# Antibody mutations against a Doc family toxin

The target is a type II toxin-antitoxin system death-on-curing family toxin, with unprefixed residue names: MSEPHWIARNVADAIHQDQLKRHGGRAGVRDENAIESALARPRNKFSYSMRAKVWELAAAYGYGLARNHGYTDGNKRVAFAVMYTFLGLNGWHLRVSEPEVVVVVTDLAAGEITEPALAKWLKAHGVPEKG

Starting antibody Fv (heavy H: and light L:, each numbered sequentially): VH: DVQLQESGPSLVKPSQTLSLTCSVTGDSISRGIWSWIRKFPGNRLEYMGYVTYKGSAYYNPSLKSRISITRDTSKNQYYLDLNSVTTEDTATYYCANSDGSYWGQGTLVTVSA VL: DIVLTQSPATLSVTPGNSVSLSCRASQSFFASYHWYQQKSHESPRLLIKYADELNSGIPSRFRGRGRGTRFRLSINSVETEDFGMYFCQQSSFDDSTFGGGTKLEIK

In silico complex, binder last:
């Protein structure tokens, strides 16, 4: 596949600030390297395989952000919002109930869902932008 | 066919706990996500919260200090408990699956002295 | 947090004519939008999911459209069974709210 549009650090931080405005929580970064590692994960995956699919790269974002816990608060919300934004930049969006999203992202943060399983879930619920 | 049925008291006194049961047939509640919604006089709907197939629950922030949603998979039922009710909790209470495709018939609960 | 404003509050229509109902969100961010019908003494019925997807079993005279903060439900050639209340719902990450409703009535 051609190189996707990536989520830059300043975009992830803007998403984090917006999630705090909407839902509350403490601002700030708990671990700078954890955020950078999470954002590098999909780029690294793409660099090893040009056959990586958009939902696999989105899952790499979500897995890294939810598992690495780099923000003070809102890591689960940021993980979902970044996956959603990345898919949208690359021509896809999700059609799934929001309670199911909460369950999946909570399981992801708790280590109960693998990155490949998350990718499969994103694929199953993803639709082209025409919707 | 999936069917949901609310049951519980139709009259509750202020400061008491409102307790309702949703009985589900045609599907197992150990799968899926199960919600409570209420409709106030004047046709205003409020999403109250849900319980998941993992047994965890999510609550509307406006109700968070007073609400509990639980389940009993052996009875295929899930429950609403709303503590410290006032007359402003008078409403028709519905159980529904999370995507809104199946609803119970609704049960009117009046909170009155 | 997200407020849904439905308009008009009441809409009178002669059967056979077409109508459009409005739902406006106070903000838009990672939310999906749905439409329900509720007739007297009945439970809500899901009509449209994700702004524009017709739910299974719903007549094709119902149509959803919208983007951003503006959403509409259209009913082409209203039938007598269509009278009742219509609600829009938004669902965002761990938050859900309903609009105040539009009453669709004869004449």
């Amino acid at each position: 596949m051609s190189e996707p549009h990536w989520i830059a650090r300043n975009v992830a931080d803007a998403i984090h600030q917006d999630q705090l405005k909407r839902h509350g929580g403490r601002a700030g970064v708990r671990d700078e390297n954890a955020i950078e590692s999470a954002l590098a994960r999909p780029r690294n995956k793409f660099s090893y395989s040009m056959r990586a699919k958009v939902w696999e790269l989105a899952a790499a974002y979500g897995y890294g952000l939810a598992r690495n816990h780099g923000y003070t608060d809102g890591n689960k919300r940021v993980a979902f919002a970044v996956m959603y934004t990345f898919l949208g930049l690359n021509g896809w969006h999700l059609r799934v109930s929001e309670p199911e999203v909460v369950v999946v992202v909570t399981d992801l943060a708790a280590g109960e869902i693998t990155e490949p399983a998350l990718a499969k879930w994103l694929k199953a619920h993803g639709v082209p932008e025409k919707g | 066919d999936v069917q949901l049925q609310e049951s519980g008291p139709s009259l509750v006194k202020p400061s008491q706990t409102l307790s309702l049961t949703c009985s589900v047939t045609g599907d197992s509640i150990s799968r899926g996500i199960w919600s409570w919604i209420r409709k106030f006089p004047g046709n205003r709907l409020e999403y109250m919260g849900y319980v998941t197939y993992k047994g965890s629950a999510y609550y509307n922030p406006s109700l968070k200090s007073r609400i509990s949603i639980t389940r009993d998979t052996s009875k295929n039922q899930y429950y609403l408990d709303l503590n410290s009710v006032t007359t402003e909790d008078t409403a028709t209470y519905y159980c529904a699956n999370s995507d809104g495709s199946y609803w119970g018939q609704g049960t009117l609960v009046t909170v009155s002295a | 947090d997200i407020v849904l404003t439905q308009s008009p509050a009441t809409l009178s229509v002669t059967p056979g004519n077409s109508v459009s109902l409005s739902c406006r969100a106070s903000q838009s961010f990672f939310a999906s939008y749905h439409w329900y019908q509720q007739k007297s003494h009945e439970s809500p019925r899901l009509l449209i999911k994700y702004a524009d997807e017709l739910n299974s079993g719903i007549p094709s005279r119902f149509r959803g459209r919208g983007r951003g903060t503006r959403f509409r439900l259209s009913i082409n050639s209203v039938e007598t069974e269509d009278f009742g209340m219509y609600f829009c719902q938004q669902s965002s990450f761990d938050d859900s709210t309903f609009g105040g409703g539009t009453k669709l009535e004869i004449k």

All structures and binding effects here are model predictions, and experiments might show otherwise.

## S to N at position L:32

What does this CDR-L1 mutation do?

Computed binding is essentially unchanged, so the incumbent, the best design so far, stays. The longer side chain trades a hydrogen bond to E98 for bonds to H93 and the V96 backbone, apparently an even exchange.

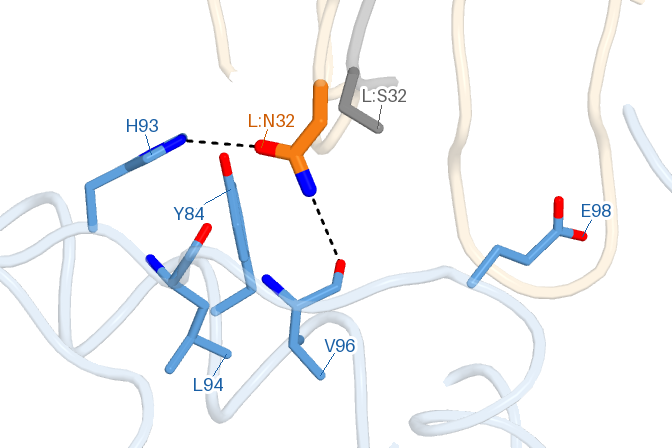
S to N at position L:32 near H93, V96 and E98, with the old side chain gray, the new orange and target residues blue. Each close-up shows one of several predicted models, with close polar atoms joined by dashes; the text goes by what most predictions agree on, which may be fewer bonds.

## F to I at L:29, Y to W at L:50, F to Y at L:93, D to S at L:94

How does a mutant spanning all three light-chain loops fare?

It ranks far lower and is dropped. In the incumbent, L:F29 lies against R22, L:Y50 grips R95 through S97, L:F93 nestles among R77, F80, V101 and V102, and L:D94 pairs with R77. The mutant has no reliable pose, leaving the cause unclear.

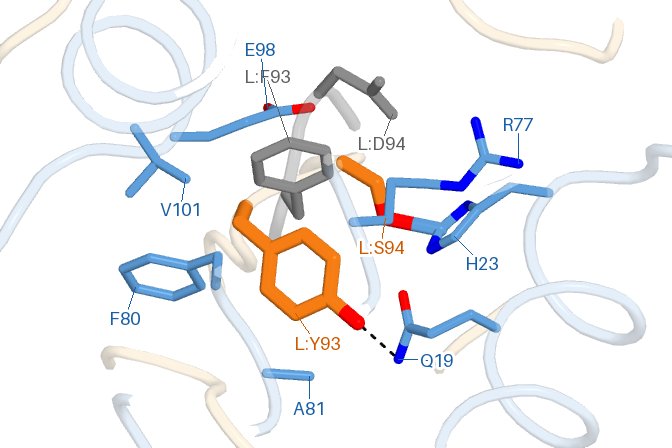
F to Y at L:93 and D to S at L:94, with R77, F80 and V101.

## Y to R at H:53, S to N at L:32

What happens when a CDR-H2 mutation joins the asparagine?

The pair is predicted to strengthen binding and becomes the incumbent. H:R53 replaces packing against V103 with a salt bridge to E100, while L:N32 bonds as before. Since the asparagine alone made little difference, the new charge pair probably drives the gain.

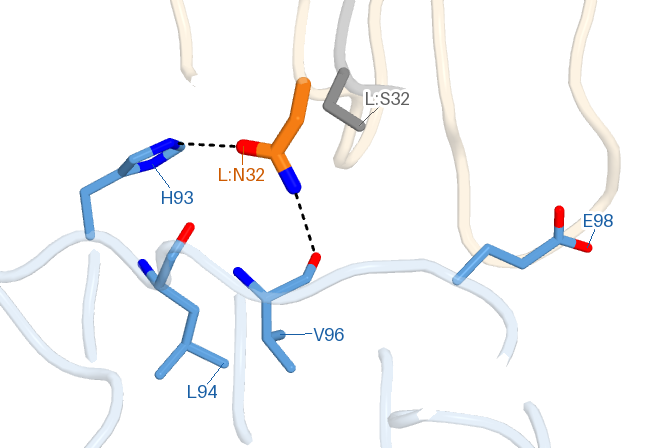
S to N at L:32, with H93, V96 and E98.

## S to K at H:56, D to E at H:99, S to G at L:91, S to D at L:92

Where do these mutations in CDR-H2, H3 and L3 lead?

Computed binding goes up, and all four are kept. L:D92 forms a salt bridge with R22, where serine only grazed E98. That is a plausible but unisolated cause, as H:K56, H:E99 and L:G91 merely brush T106, S97 and E98, respectively.

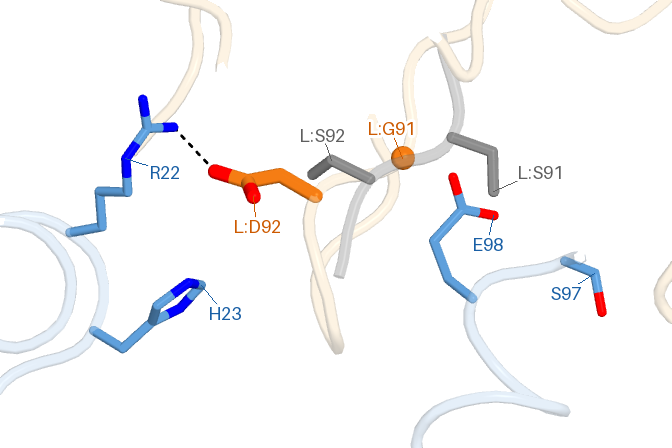
S to D at L:92 and S to G at L:91, with R22, H23 and E98.

## Y to F at H:58

Does this CDR-H2 hydroxyl matter?

The mutant ranks about level, and tyrosine stays. Either ring rests on V102, suggesting that the hydroxyl adds little.

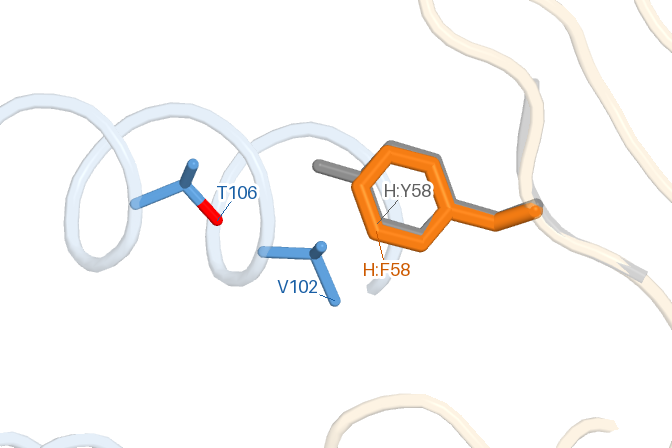
Y to F at H:58, with V102 and T106.

## S to R at L:28, F to I at L:30, D to E at L:92, F to L at L:93

How do these CDR-L1 and L3 mutations compare?

They are predicted to weaken binding and are discarded. L:R28 gains a backbone hydrogen bond with R22, and L:E92 keeps the salt bridge while bonding to H23. L:I30 still meets F80 and Y84, but L:L93 loses F80 and V105. Smaller aliphatic groups may fill this hydrophobic surface less well than rings.

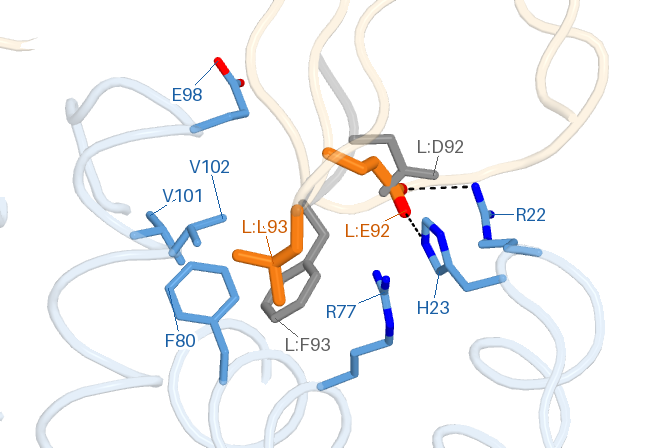
F to L at L:93 and D to E at L:92, with R22, H23, R77 and F80.

## F to L at L:29, Y to S at L:50, F to L at L:93, D to E at L:94

What follows from this set across the light-chain loops?

Computed binding drops sharply, and the incumbent holds. No dependable pose emerges. The mutations remove rings that contacted A81, R95 and F80, and lengthen the partner of R77, but their effects cannot be separated.

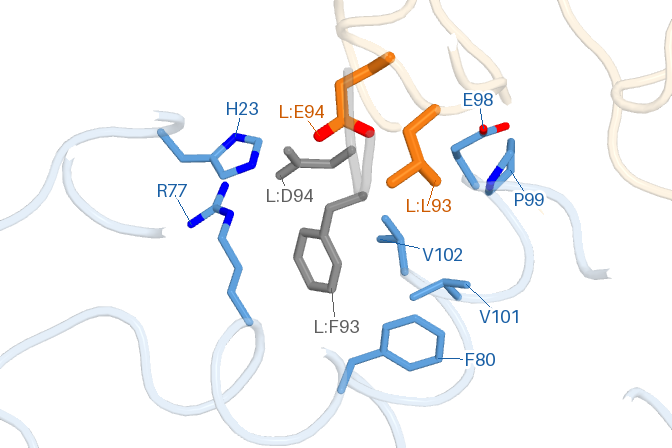
F to L at L:93 and D to E at L:94, laid onto the incumbent's pose near R77, F80 and V101.

## D to N at L:52

What does neutralizing this CDR-L2 residue do?

Predicted binding hardly moves, so aspartate remains. The salt bridge to R95 disappears and seems dispensable, perhaps because neighboring L:E53 can also pair with that arginine.

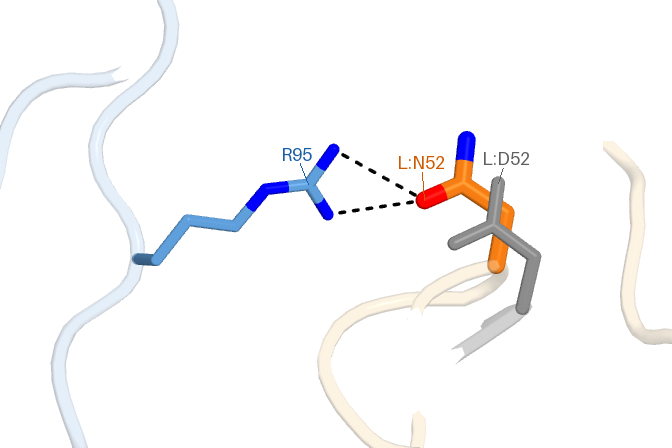
D to N at L:52, with R95.

## S to I at L:96

How does a branched hydrophobic residue fare here in CDR-L3?

It is predicted to stabilize the complex and is carried forward. Serine made no lasting contact, whereas isoleucine packs against E98 and P99 at the start of a helix. Covering their nonpolar carbons likely explains the gain.

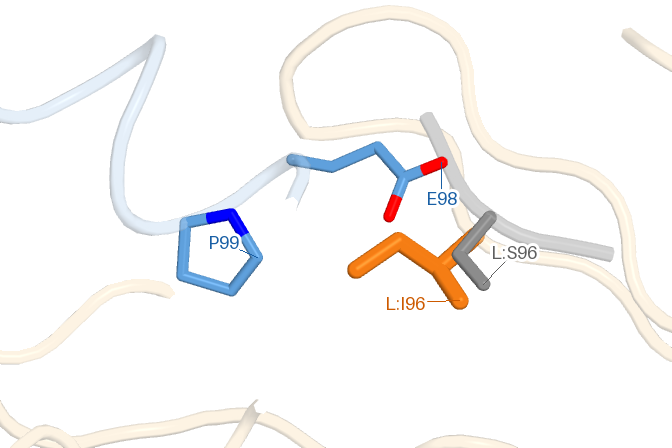
S to I at L:96, with E98 and P99.

## A to N at L:31

What comes of adding an amide in CDR-L1?

The ranking is much the same, and alanine stays. Both residues hydrogen-bond to Y84 through their backbone, which needs no particular side chain.

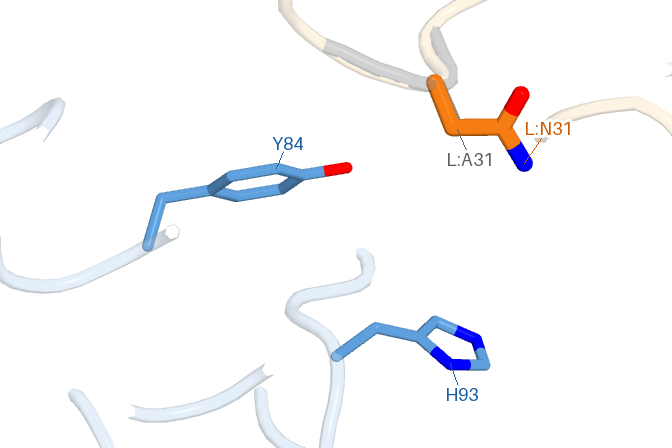
A to N at L:31, with Y84 and H93.

## I to Y at H:33, Q to W at L:27, G to R at L:91, D to L at L:92

How do larger residues in CDR-H1, L1 and L3 fare?

This mutant ranks far lower and is set aside. H:Y33 keeps the packing on P99 and E100 and adds a hydrogen bond, but L:W27 leaves R22 for D18 and K21. L:R91 loses glycine's backbone bond to E98, and L:L92 gives up R22 and H23. These polar losses may outweigh the additions.

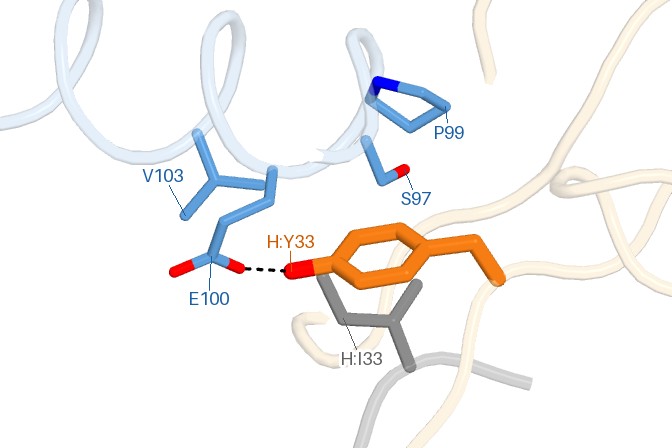
I to Y at H:33, with P99 and E100.

## N to V at L:32, D to N at L:92

What is the effect of this CDR-L1 and L3 pair?

It is predicted to destabilize the complex, so the incumbent stands. L:V32 touches E98 but cannot make the side-chain hydrogen bond that asparagine makes there in this incumbent. Uncharged L:N92 loses the R22 salt bridge and the H23 bond. Either loss could be responsible.

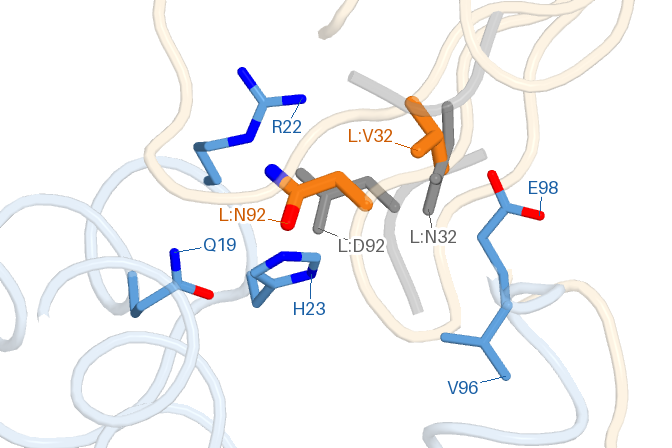
D to N at L:92 and N to V at L:32, with R22, H23 and E98.

## S to N at H:98, G to Y at L:91

What happens when both CDR3 loops are mutated?

Computed binding falls steeply, and neither mutation is kept. H:N98 stays on P99 and adds a bond to S97. L:Y91 presses against E98 and P99, while both the glycine's backbone bond and L:I96's contact with E98 vanish. Together with the L:R91 mutant, this suggests crowding at L:91.

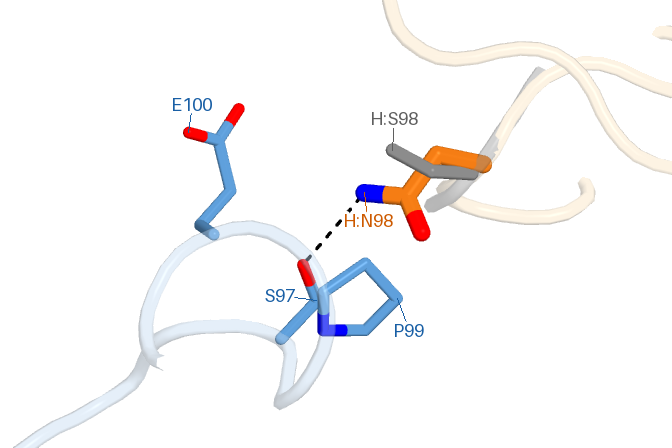
S to N at H:98, with S97 and P99.

## I to V at H:29, S to T at H:30, S to A at H:98, N to Y at L:32

How does this combination in CDR-H1, H3 and L1 rank?

It ranks higher and becomes the incumbent. L:Y32 gives up the hydrogen bond to E98 but packs against it and Y84, and bonds to the L94 backbone. L:H34 now hydrogen-bonds to E98. H:A98 keeps the P99 contact, while H:29 and H:30 stay clear of the target. The tyrosine is the likeliest contributor, though it is not tested alone.

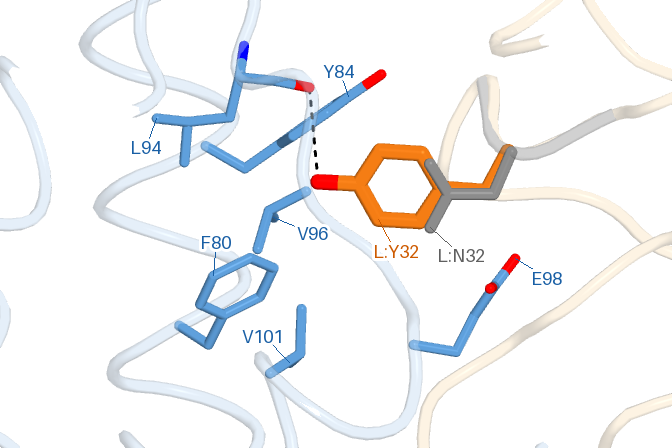
N to Y at L:32, with Y84, L94 and E98.

## What this target wants

The best design overall ranks far above the start: VH: DVQLQESGPSLVKPSQTLSLTCSVTGDSVTRGIWSWIRKFPGNRLEYMGYVTRKGKAYYNPSLKSRISITRDTSKNQYYLDLNSVTTEDTATYYCANAEGSYWGQGTLVTVSA VL: DIVLTQSPATLSVTPGNSVSLSCRASQSFFAYYHWYQQKSHESPRLLIKYADELNSGIPSRFRGRGRGTRFRLSINSVETEDFGMYFCQQGDFDDITFGGGTKLEIK

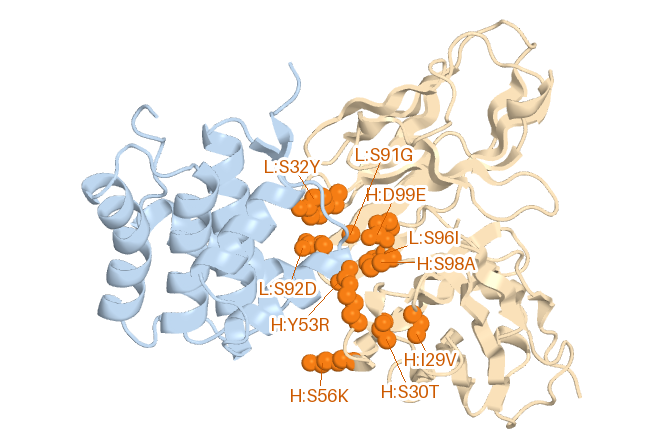
The final complex, with the target pale blue, the binder pale orange and side chains that differ from the start as orange spheres.

The predictions favor a hydrophobic center: aromatic rings at L:29, L:30, L:32 and L:93 covering the helices around F80, Y84 and V101, with isoleucine at L:96 against E98 and P99. L:Y50 holds the R95 to S97 loop.

Around this center they favor complementary charges, with acids at L:92 for R22, L:94 for R77 and L:53 for R95, and bases at H:53 for E100 and H:54 for D107 and E112. The L:52 charge and H:58 hydroxyl appear optional.

The predictions argue against bulk at L:91, an uncharged L:92, and replacing several light-chain aromatics together, although each warning rests on mutants with multiple mutations.